Interviewer: The target is a DUF2277 domain-containing protein from Labilithrix luteola: MCRSIRVLHDFQPPTTEEEVRAAALQYVRKVSGMTKPTRGSTEAFERAVDEVEKATRLLLDALPPRDEPRTREGERAKARLRWQRRTA

The starting binder is an antibody Fv: VH: EVQLVESGGGLVQPGGSLRLSCAASGYTIYSYPMHWVRQAPGKGLEWIGGISVFAGTTIFSPKFKGRFTISADTSKNTAYLQMNSLRAEDTAVYYCARKFLKDPFDYWGQGTLVTVSS VL: DIQMTQSPSSLSASVGDRVTITCRASSSASNLRVHWYQQKPGKAPKLLIYSNKYLQSGVPSRFSGSRSGTDFTLTISSLQPEDFATYYCQQILTGTTFGQGTKVEIK

The predicted pose of the binder on its target:
Amino acid sequence: MCRSIRVLHDFQPPTTEEEVRAAALQYVRKVSGMTKPTRGSTEAFERAVDEVEKATRLLLDALPPRDEPRTREGERAKARLRWQRRTA
Amino acid sequence: EVQLVESGGGLVQPGGSLRLSCAASGYTIYSYPMHWVRQAPGKGLEWIGGISVFAGTTIFSPKFKGRFTISADTSKNTAYLQMNSLRAEDTAVYYCARKFLKDPFDYWGQGTLVTVSS
Amino acid sequence: DIQMTQSPSSLSASVGDRVTITCRASSSASNLRVHWYQQKPGKAPKLLIYSNKYLQSGVPSRFSGSRSGTDFTLTISSLQPEDFATYYCQQILTGTTFGQGTKVEIK
Repeated sequence: MCRSIRVLHDFQPPTTEEEVRAAALQYVRKVSGMTKPTRGSTEAFERAVDEVEKATRLLLDALPPRDEPRTREGERAKARLRWQRRTA
Repeated sequence: EVQLVESGGGLVQPGGSLRLSCAASGYTIYSYPMHWVRQAPGKGLEWIGGISVFAGTTIFSPKFKGRFTISADTSKNTAYLQMNSLRAEDTAVYYCARKFLKDPFDYWGQGTLVTVSS
Repeated sequence: DIQMTQSPSSLSASVGDRVTITCRASSSASNLRVHWYQQKPGKAPKLLIYSNKYLQSGVPSRFSGSRSGTDFTLTISSLQPEDFATYYCQQILTGTTFGQGTKVEIK
């Protein structure tokens, strides 16, 4: 089962370092097909997570604020509406 | 718990130099930009500049560019403010403060006093 | 950079009074974010309100923030003795700029 990577830009309460790193890890797991690195791939896997997190942080830091920040509940409500439209 | 502790303040003569330290605990300065803010006696807050070790950049208020530099040593989890050519108007309490992305400063140190007197 | 003109520079009020402090921005940008800090004598500033209107964790609900055009307002609905302090606004959209501060004294 694949988890979607959620939007991170401009939240209240603010986006955390842990959320950014979690998104990077999810991306690397998805594209590598590995939940955890194999013995021979640990360095490459961990480097990939670090580099994706870095690129993501630099992007988020560069983006301008929205007029109103997102809320996590608001994003969940949008997701519920999209699911309802597909299953109705 | 996140803590920031400034040190290195003291009495210095005009024209002198001083290096302030901001030691962080409870998180890594690699991940969170560190900023310096000063406050002259009886006056308001004045932003000096900041460093992002993560991004490899420093930024400064135009007022302080050239005389002050900011650096960091991640192995000591410490940021530094190097102040040169000090003047009487640089007398202030100097704070370090942390931010993430474009957020406000969520944690501050207690400040260190710099007195520049002839 | 965006300038923040804070008013009043000081005020005196009684416990229970409603207190209002205003910062006027030199920019009308719709995405401008203003943060509010409280500073007690001899202490570092403490974040109260972030992004115009959101309370920082642990801040009493008597504090609120709002925006109308270029005016950003901090309101204390019922002033308490522990609210004696100086208050600063801040913007970080372009550069970092603080207002000059408002000292609140309790009669």

Where does it sit?

Designer: Across the target's helices, around Glu17 and Glu53 to Ala62, and its loops, around Asp10 to Thr16 and Leu63 to Pro69. Every structure and outcome here is predicted, with nothing measured. HC and LC mark the antibody's heavy and light chains, each numbered sequentially.

Interviewer: Which direction does binding move with HC D103N?

Designer: It stays about flat in the prediction. This CDR-H3 residue rests against target Pro14 with or without its charge. The starting design remains the current lead.

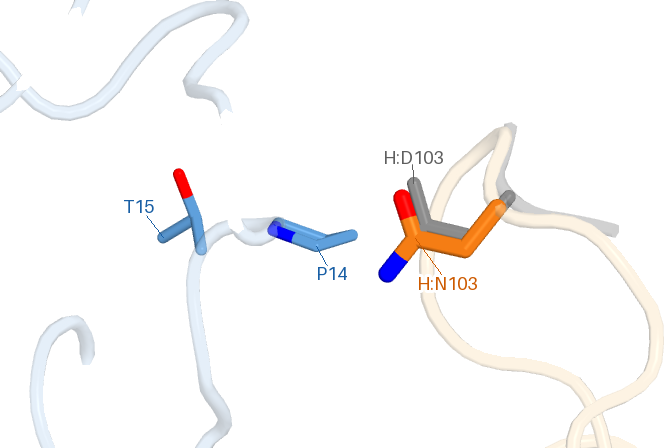
HC D103N beside target Pro14 and Thr15, with the old side chain gray, the new one orange and the target blue. Each close-up shows one of several predicted models, with close polar atoms joined by dashes; the text goes by what most predictions agree on, which may be fewer bonds.

Interviewer: Suppose HC K102F were present. Would this be a poorer binder?

Designer: Yes, it is predicted to be poorer. Lysine here in CDR-H3 hydrogen-bonds to the backbone of target Asp61. Phenylalanine's ring cannot donate that bond, a possible cause, though the variant cannot be placed reliably.

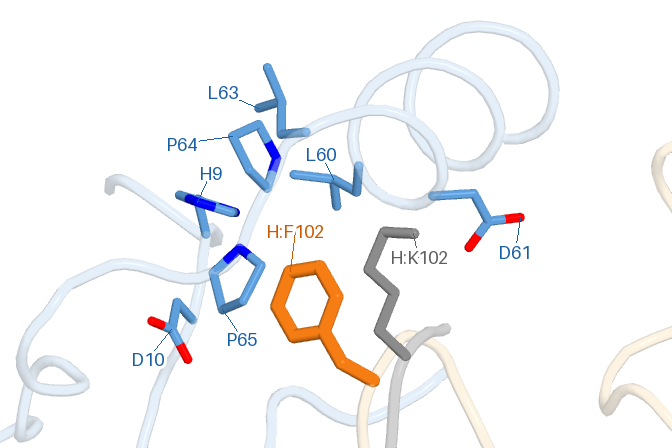
HC K102F near target Asp61, Leu63 and Pro65.

Interviewer: Should I prioritize LC Y50V?

Designer: Yes, predicted binding rises, and this becomes the current lead. The framework tyrosine lies against target Pro14, whereas valine meets Gln12. LC Arg33 also loses contact with target Pro65. A smaller side chain may suit this loop, but the contacts don't clearly explain the gain.

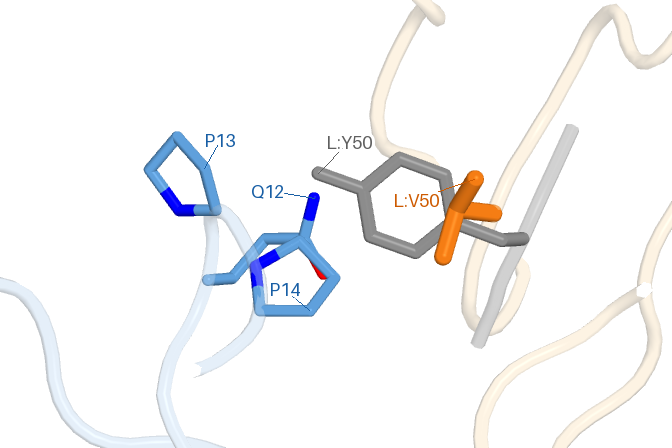
LC Y50V beside target Gln12, Pro13 and Pro14.

Interviewer: Rate HC S31K as positive, negative or null for affinity.

Designer: Positive, by prediction, so it joins the current lead. Serine in CDR-H1 touches target Glu17 and makes a backbone hydrogen bond with Arg57. Lysine keeps that bond and forms salt bridges with target Glu17 and Glu53, which presumably outweigh repulsion from nearby Arg21.

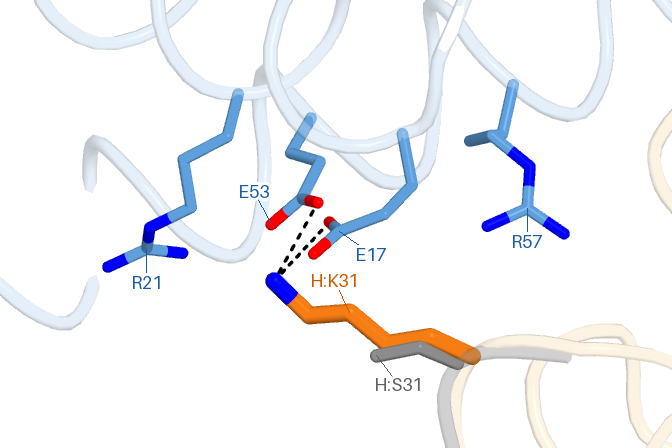
HC S31K among target Glu17, Arg21, Glu53 and Arg57.

Interviewer: Does HC Y32R push affinity up or down?

Designer: Far down, as modelled. The CDR-H1 tyrosine rests against target Glu17, which arginine only grazes despite its opposite charge. HC Lys102 also loses contact with target Pro65. The ring's fit seems to matter more than charge.

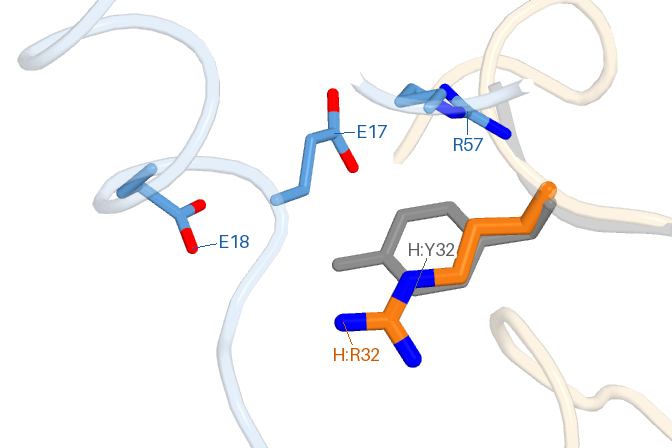
HC Y32R near target Glu17, Glu18 and Arg57.

Interviewer: Does HC L101K disrupt association?

Designer: Yes, severely in the prediction. Leucine in CDR-H3 nestles against target Leu60 and Asp61. Lysine still touches Asp61 and bonds to its backbone, but leaves Leu60. Some contacts form elsewhere, while HC Lys31 loses target Glu53 and HC Tyr32 loses Glu17. A charge probably suits this nonpolar spot poorly.

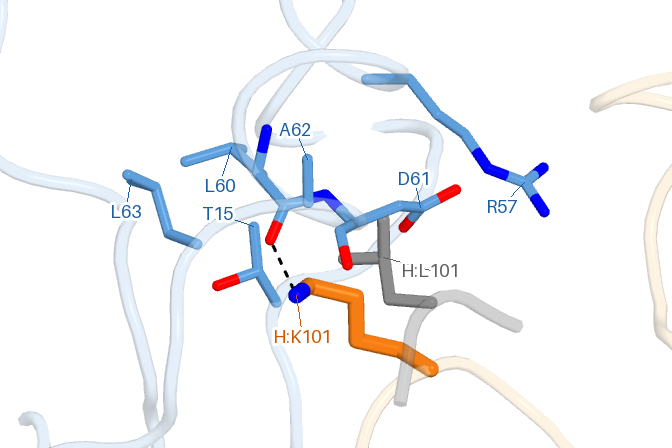
HC L101K beside target Leu60 and Asp61.

Interviewer: Which way does binding go with HC F100K/LC R33I?

Designer: Steeply downward, as computed. HC Phe100 in CDR-H3 covers target Thr16, Glu17 and Arg57. LC Arg33 in CDR-L1 pairs with target Asp10 and bonds to the Arg66 backbone. The variant has no dependable pose, and neither change can be blamed separately.

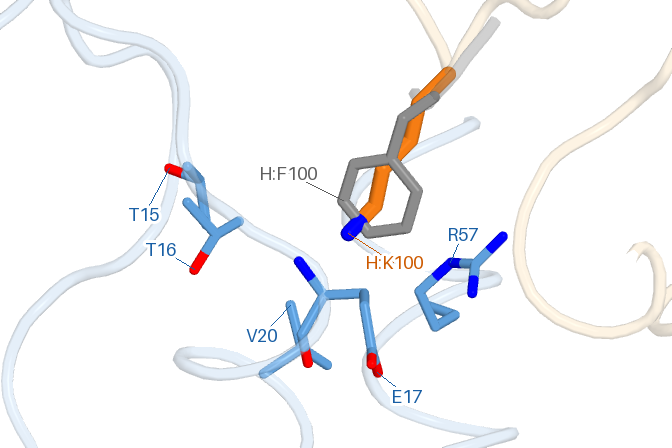
HC F100K, overlaid on the earlier design's pose, near target Thr16, Glu17 and Arg57.

Interviewer: Would HC P33K/D103N make a poorer binder?

Designer: No, a better one is predicted, and both changes enter the current lead. Proline in CDR-H1 hardly reaches target Arg57, whereas lysine forms a salt bridge with Asp61. HC Asn103 still meets target Pro14. HC Phe54 shifts from target Glu53 and Lys54 to Leu58, and HC Lys31 trades its bond with Arg57 for packing. Since HC D103N alone looks neutral in the starting design, the new bridge is the likelier cause, though it isn't isolated.

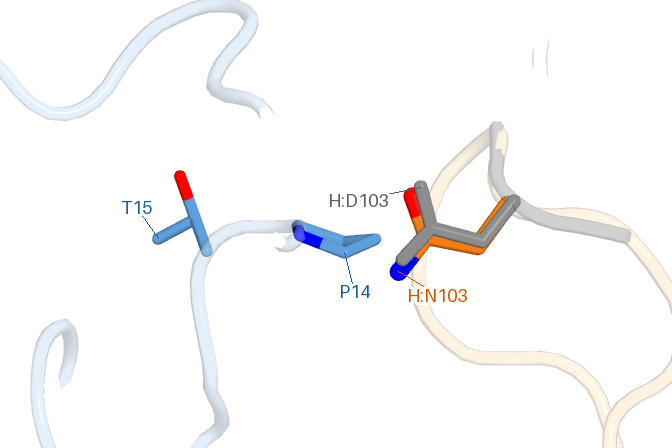
HC D103N, one of the paired changes, beside target Pro14 and Thr15.

Interviewer: Does LC S30T deserve priority?

Designer: Not particularly; predicted binding is much the same, so the current lead stands. Either hydroxyl at this CDR-L1 position hydrogen-bonds to target Asp67.

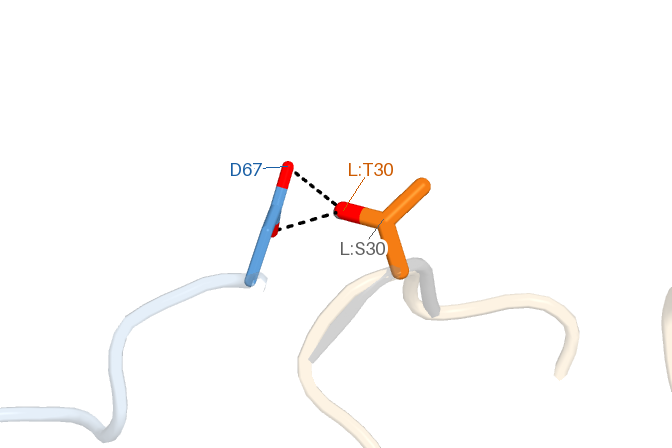
LC S30T beside target Asp67.

Interviewer: How would you rate HC L101Q?

Designer: Negative for predicted affinity. Leucine now contacts target Arg57, Leu60 and Asp61. Glutamine keeps Asp61 and bonds to the Arg57 backbone but loses Leu60, while HC Phe100 loses target Thr15 and Val20. Again, a hydrogen bond seems a poor exchange for nonpolar packing.

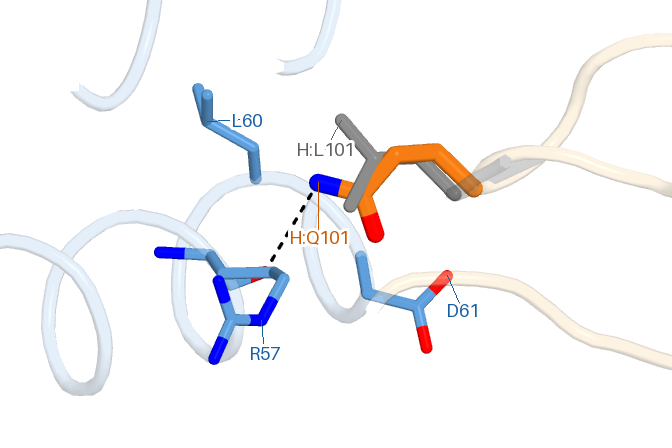
HC L101Q beside target Arg57, Leu60 and Asp61.

Interviewer: What's your opinion of the reversion HC K31S, up or down?

Designer: Down, by prediction. Serine hydrogen-bonds to target Glu17 and regains the backbone bond with Arg57, but the Glu53 salt bridge disappears, as does HC Lys102's packing against target Asp61. That suggests the bridge is worth keeping.

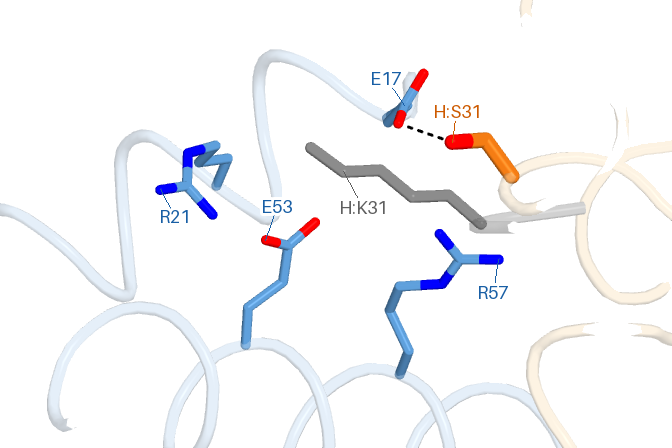
HC K31S among target Glu17, Glu53 and Arg57.

Interviewer: Does HC F100Y/LC L93F disrupt association?

Designer: No, modelled association is about the same, and the current lead stays. The HC ring keeps target Thr16, Glu17 and Val20, exchanging Thr15 for Arg57. In CDR-L3, phenylalanine lies against target Pro65 just as leucine does. Both changes largely preserve the packing.

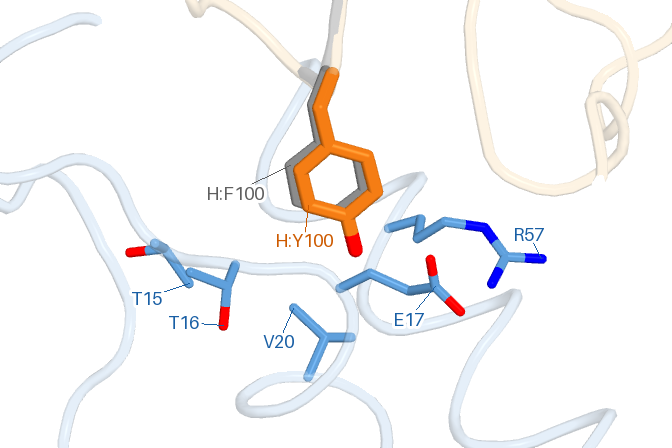
HC F100Y near target Thr15, Thr16, Glu17, Val20 and Arg57.

Interviewer: Where does binding move with HC L101W?

Designer: Sharply downward in the prediction. Tryptophan keeps target Arg57 and Leu60, loses Asp61 and reaches Val20, while HC Phe100 loses both Val20 and Thr15. The larger ring may crowd its neighbour, so being nonpolar is apparently not enough.

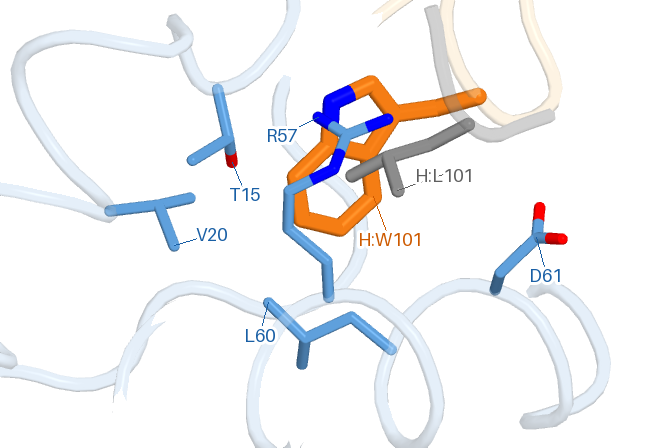
HC L101W among target Val20, Arg57, Leu60 and Asp61.

Interviewer: Suppose the design carried LC K53Y. Would it be poorer?

Designer: No, it is expected to be about as good, and the current lead stands. The CDR-L2 lysine forms a salt bridge with target Glu68, while tyrosine finds no lasting contact. That bridge seems dispensable.

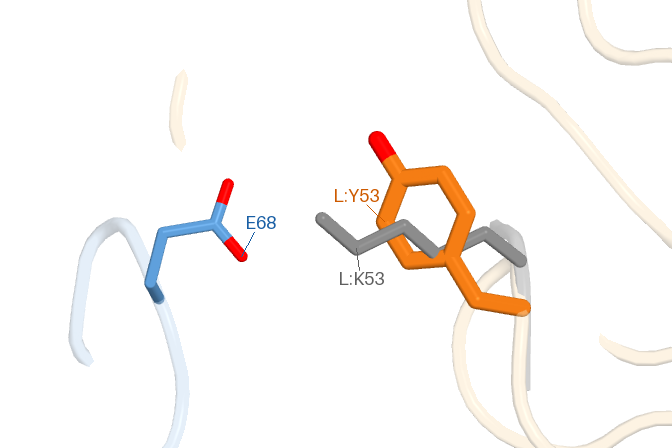
LC K53Y near target Glu68.

Interviewer: Should I prioritize HC Y32K?

Designer: No, predicted binding falls. Lysine touches target Glu17 but lacks tyrosine's hydrogen bond to it. Among other shifts, HC Leu101 loses packing against target Arg57, and HC Lys102 against Asp61. As with arginine, a flexible positive side chain seems unable to replace the ring.

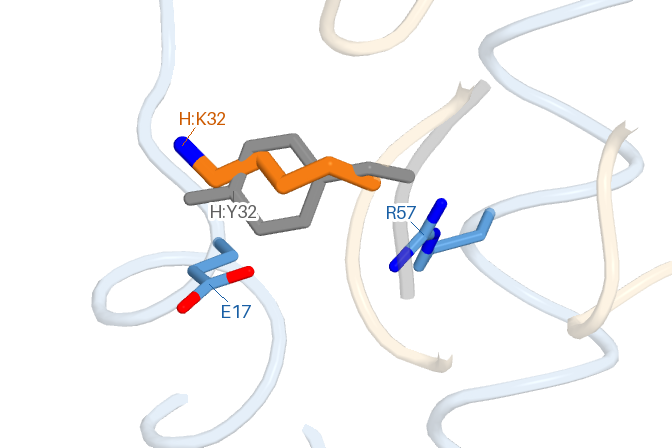
HC Y32K beside target Glu17 and Arg57.

Interviewer: Is HC K31Y/K33H positive, negative or null?

Designer: Negative, as computed. Tyrosine lies against target Glu53 and Arg57, with a backbone bond to the latter, and histidine hydrogen-bonds to target Asp61. Both salt bridges are gone, a plausible cause, though each change's share is unknown.

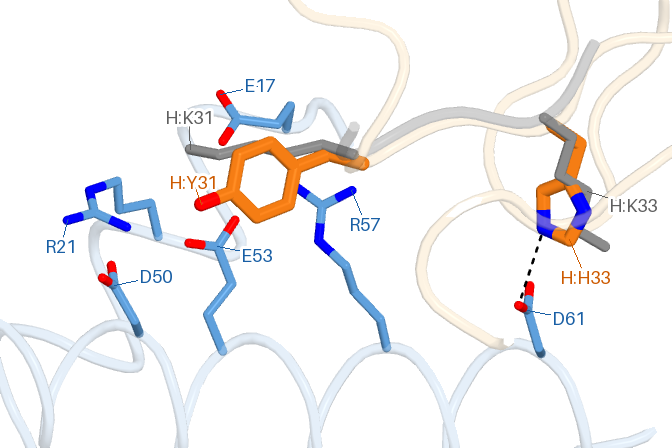
HC K31Y/K33H near target Glu53, Arg57 and Asp61.

Interviewer: Does LC R33V push affinity up or down?

Designer: Neither, the prediction suggests, so the current lead stays. Valine merely brushes target Gln12, giving up arginine's contacts with Asp10, Arg66 and Pro69. New contacts between HC Tyr30 and target Lys54 may compensate. This tolerance hints that HC F100K is the costlier partner of LC R33I, without proving it.

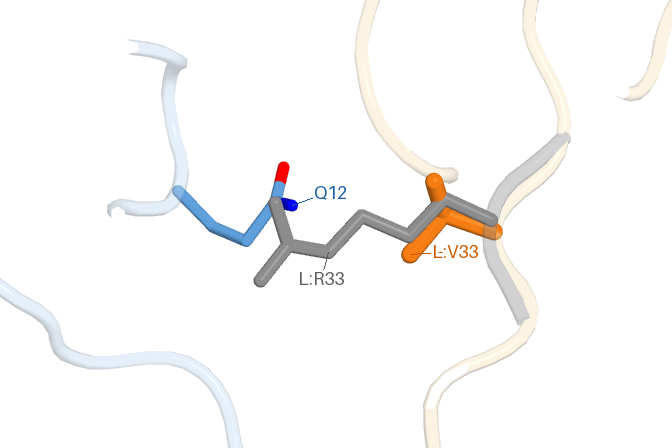
LC R33V near target Gln12, with the old binder overlaid on the new pose.

Interviewer: Which design comes out best overall?

Designer: The one with HC S31K/P33K/D103N and LC Y50V. It is predicted to bind far better than the start, with a confidently modelled interface.

Its sequence is: VH: EVQLVESGGGLVQPGGSLRLSCAASGYTIYKYKMHWVRQAPGKGLEWIGGISVFAGTTIFSPKFKGRFTISADTSKNTAYLQMNSLRAEDTAVYYCARKFLKNPFDYWGQGTLVTVSS VL: DIQMTQSPSSLSASVGDRVTITCRASSSASNLRVHWYQQKPGKAPKLLIVSNKYLQSGVPSRFSGSRSGTDFTLTISSLQPEDFATYYCQQILTGTTFGQGTKVEIK

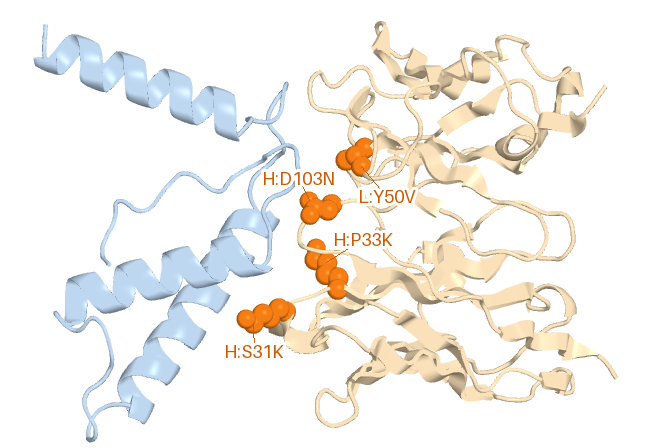
The whole final complex, with the target pale blue, the binder pale orange and the changed side chains as orange spheres.

Interviewer: So what does this target want from a binder?

Designer: The predictions favor lysines at HC 31 and 33, reaching target Glu53 and Asp61, with tyrosine between them against Glu17. In CDR-H3 they favor an aromatic ring at HC 100 over target Thr16 and Val20, leucine at HC 101 against Leu60, and lysine at HC 102 bonding to the target backbone.

On the light chain, they prefer valine to tyrosine at LC 50, while the salt bridges from LC 33 and 53 appear optional. They argue against positive side chains at HC 32, polar or oversized ones at HC 101, and phenylalanine at HC 102. Added charge seems to help where it reaches an acidic partner without sacrificing close packing.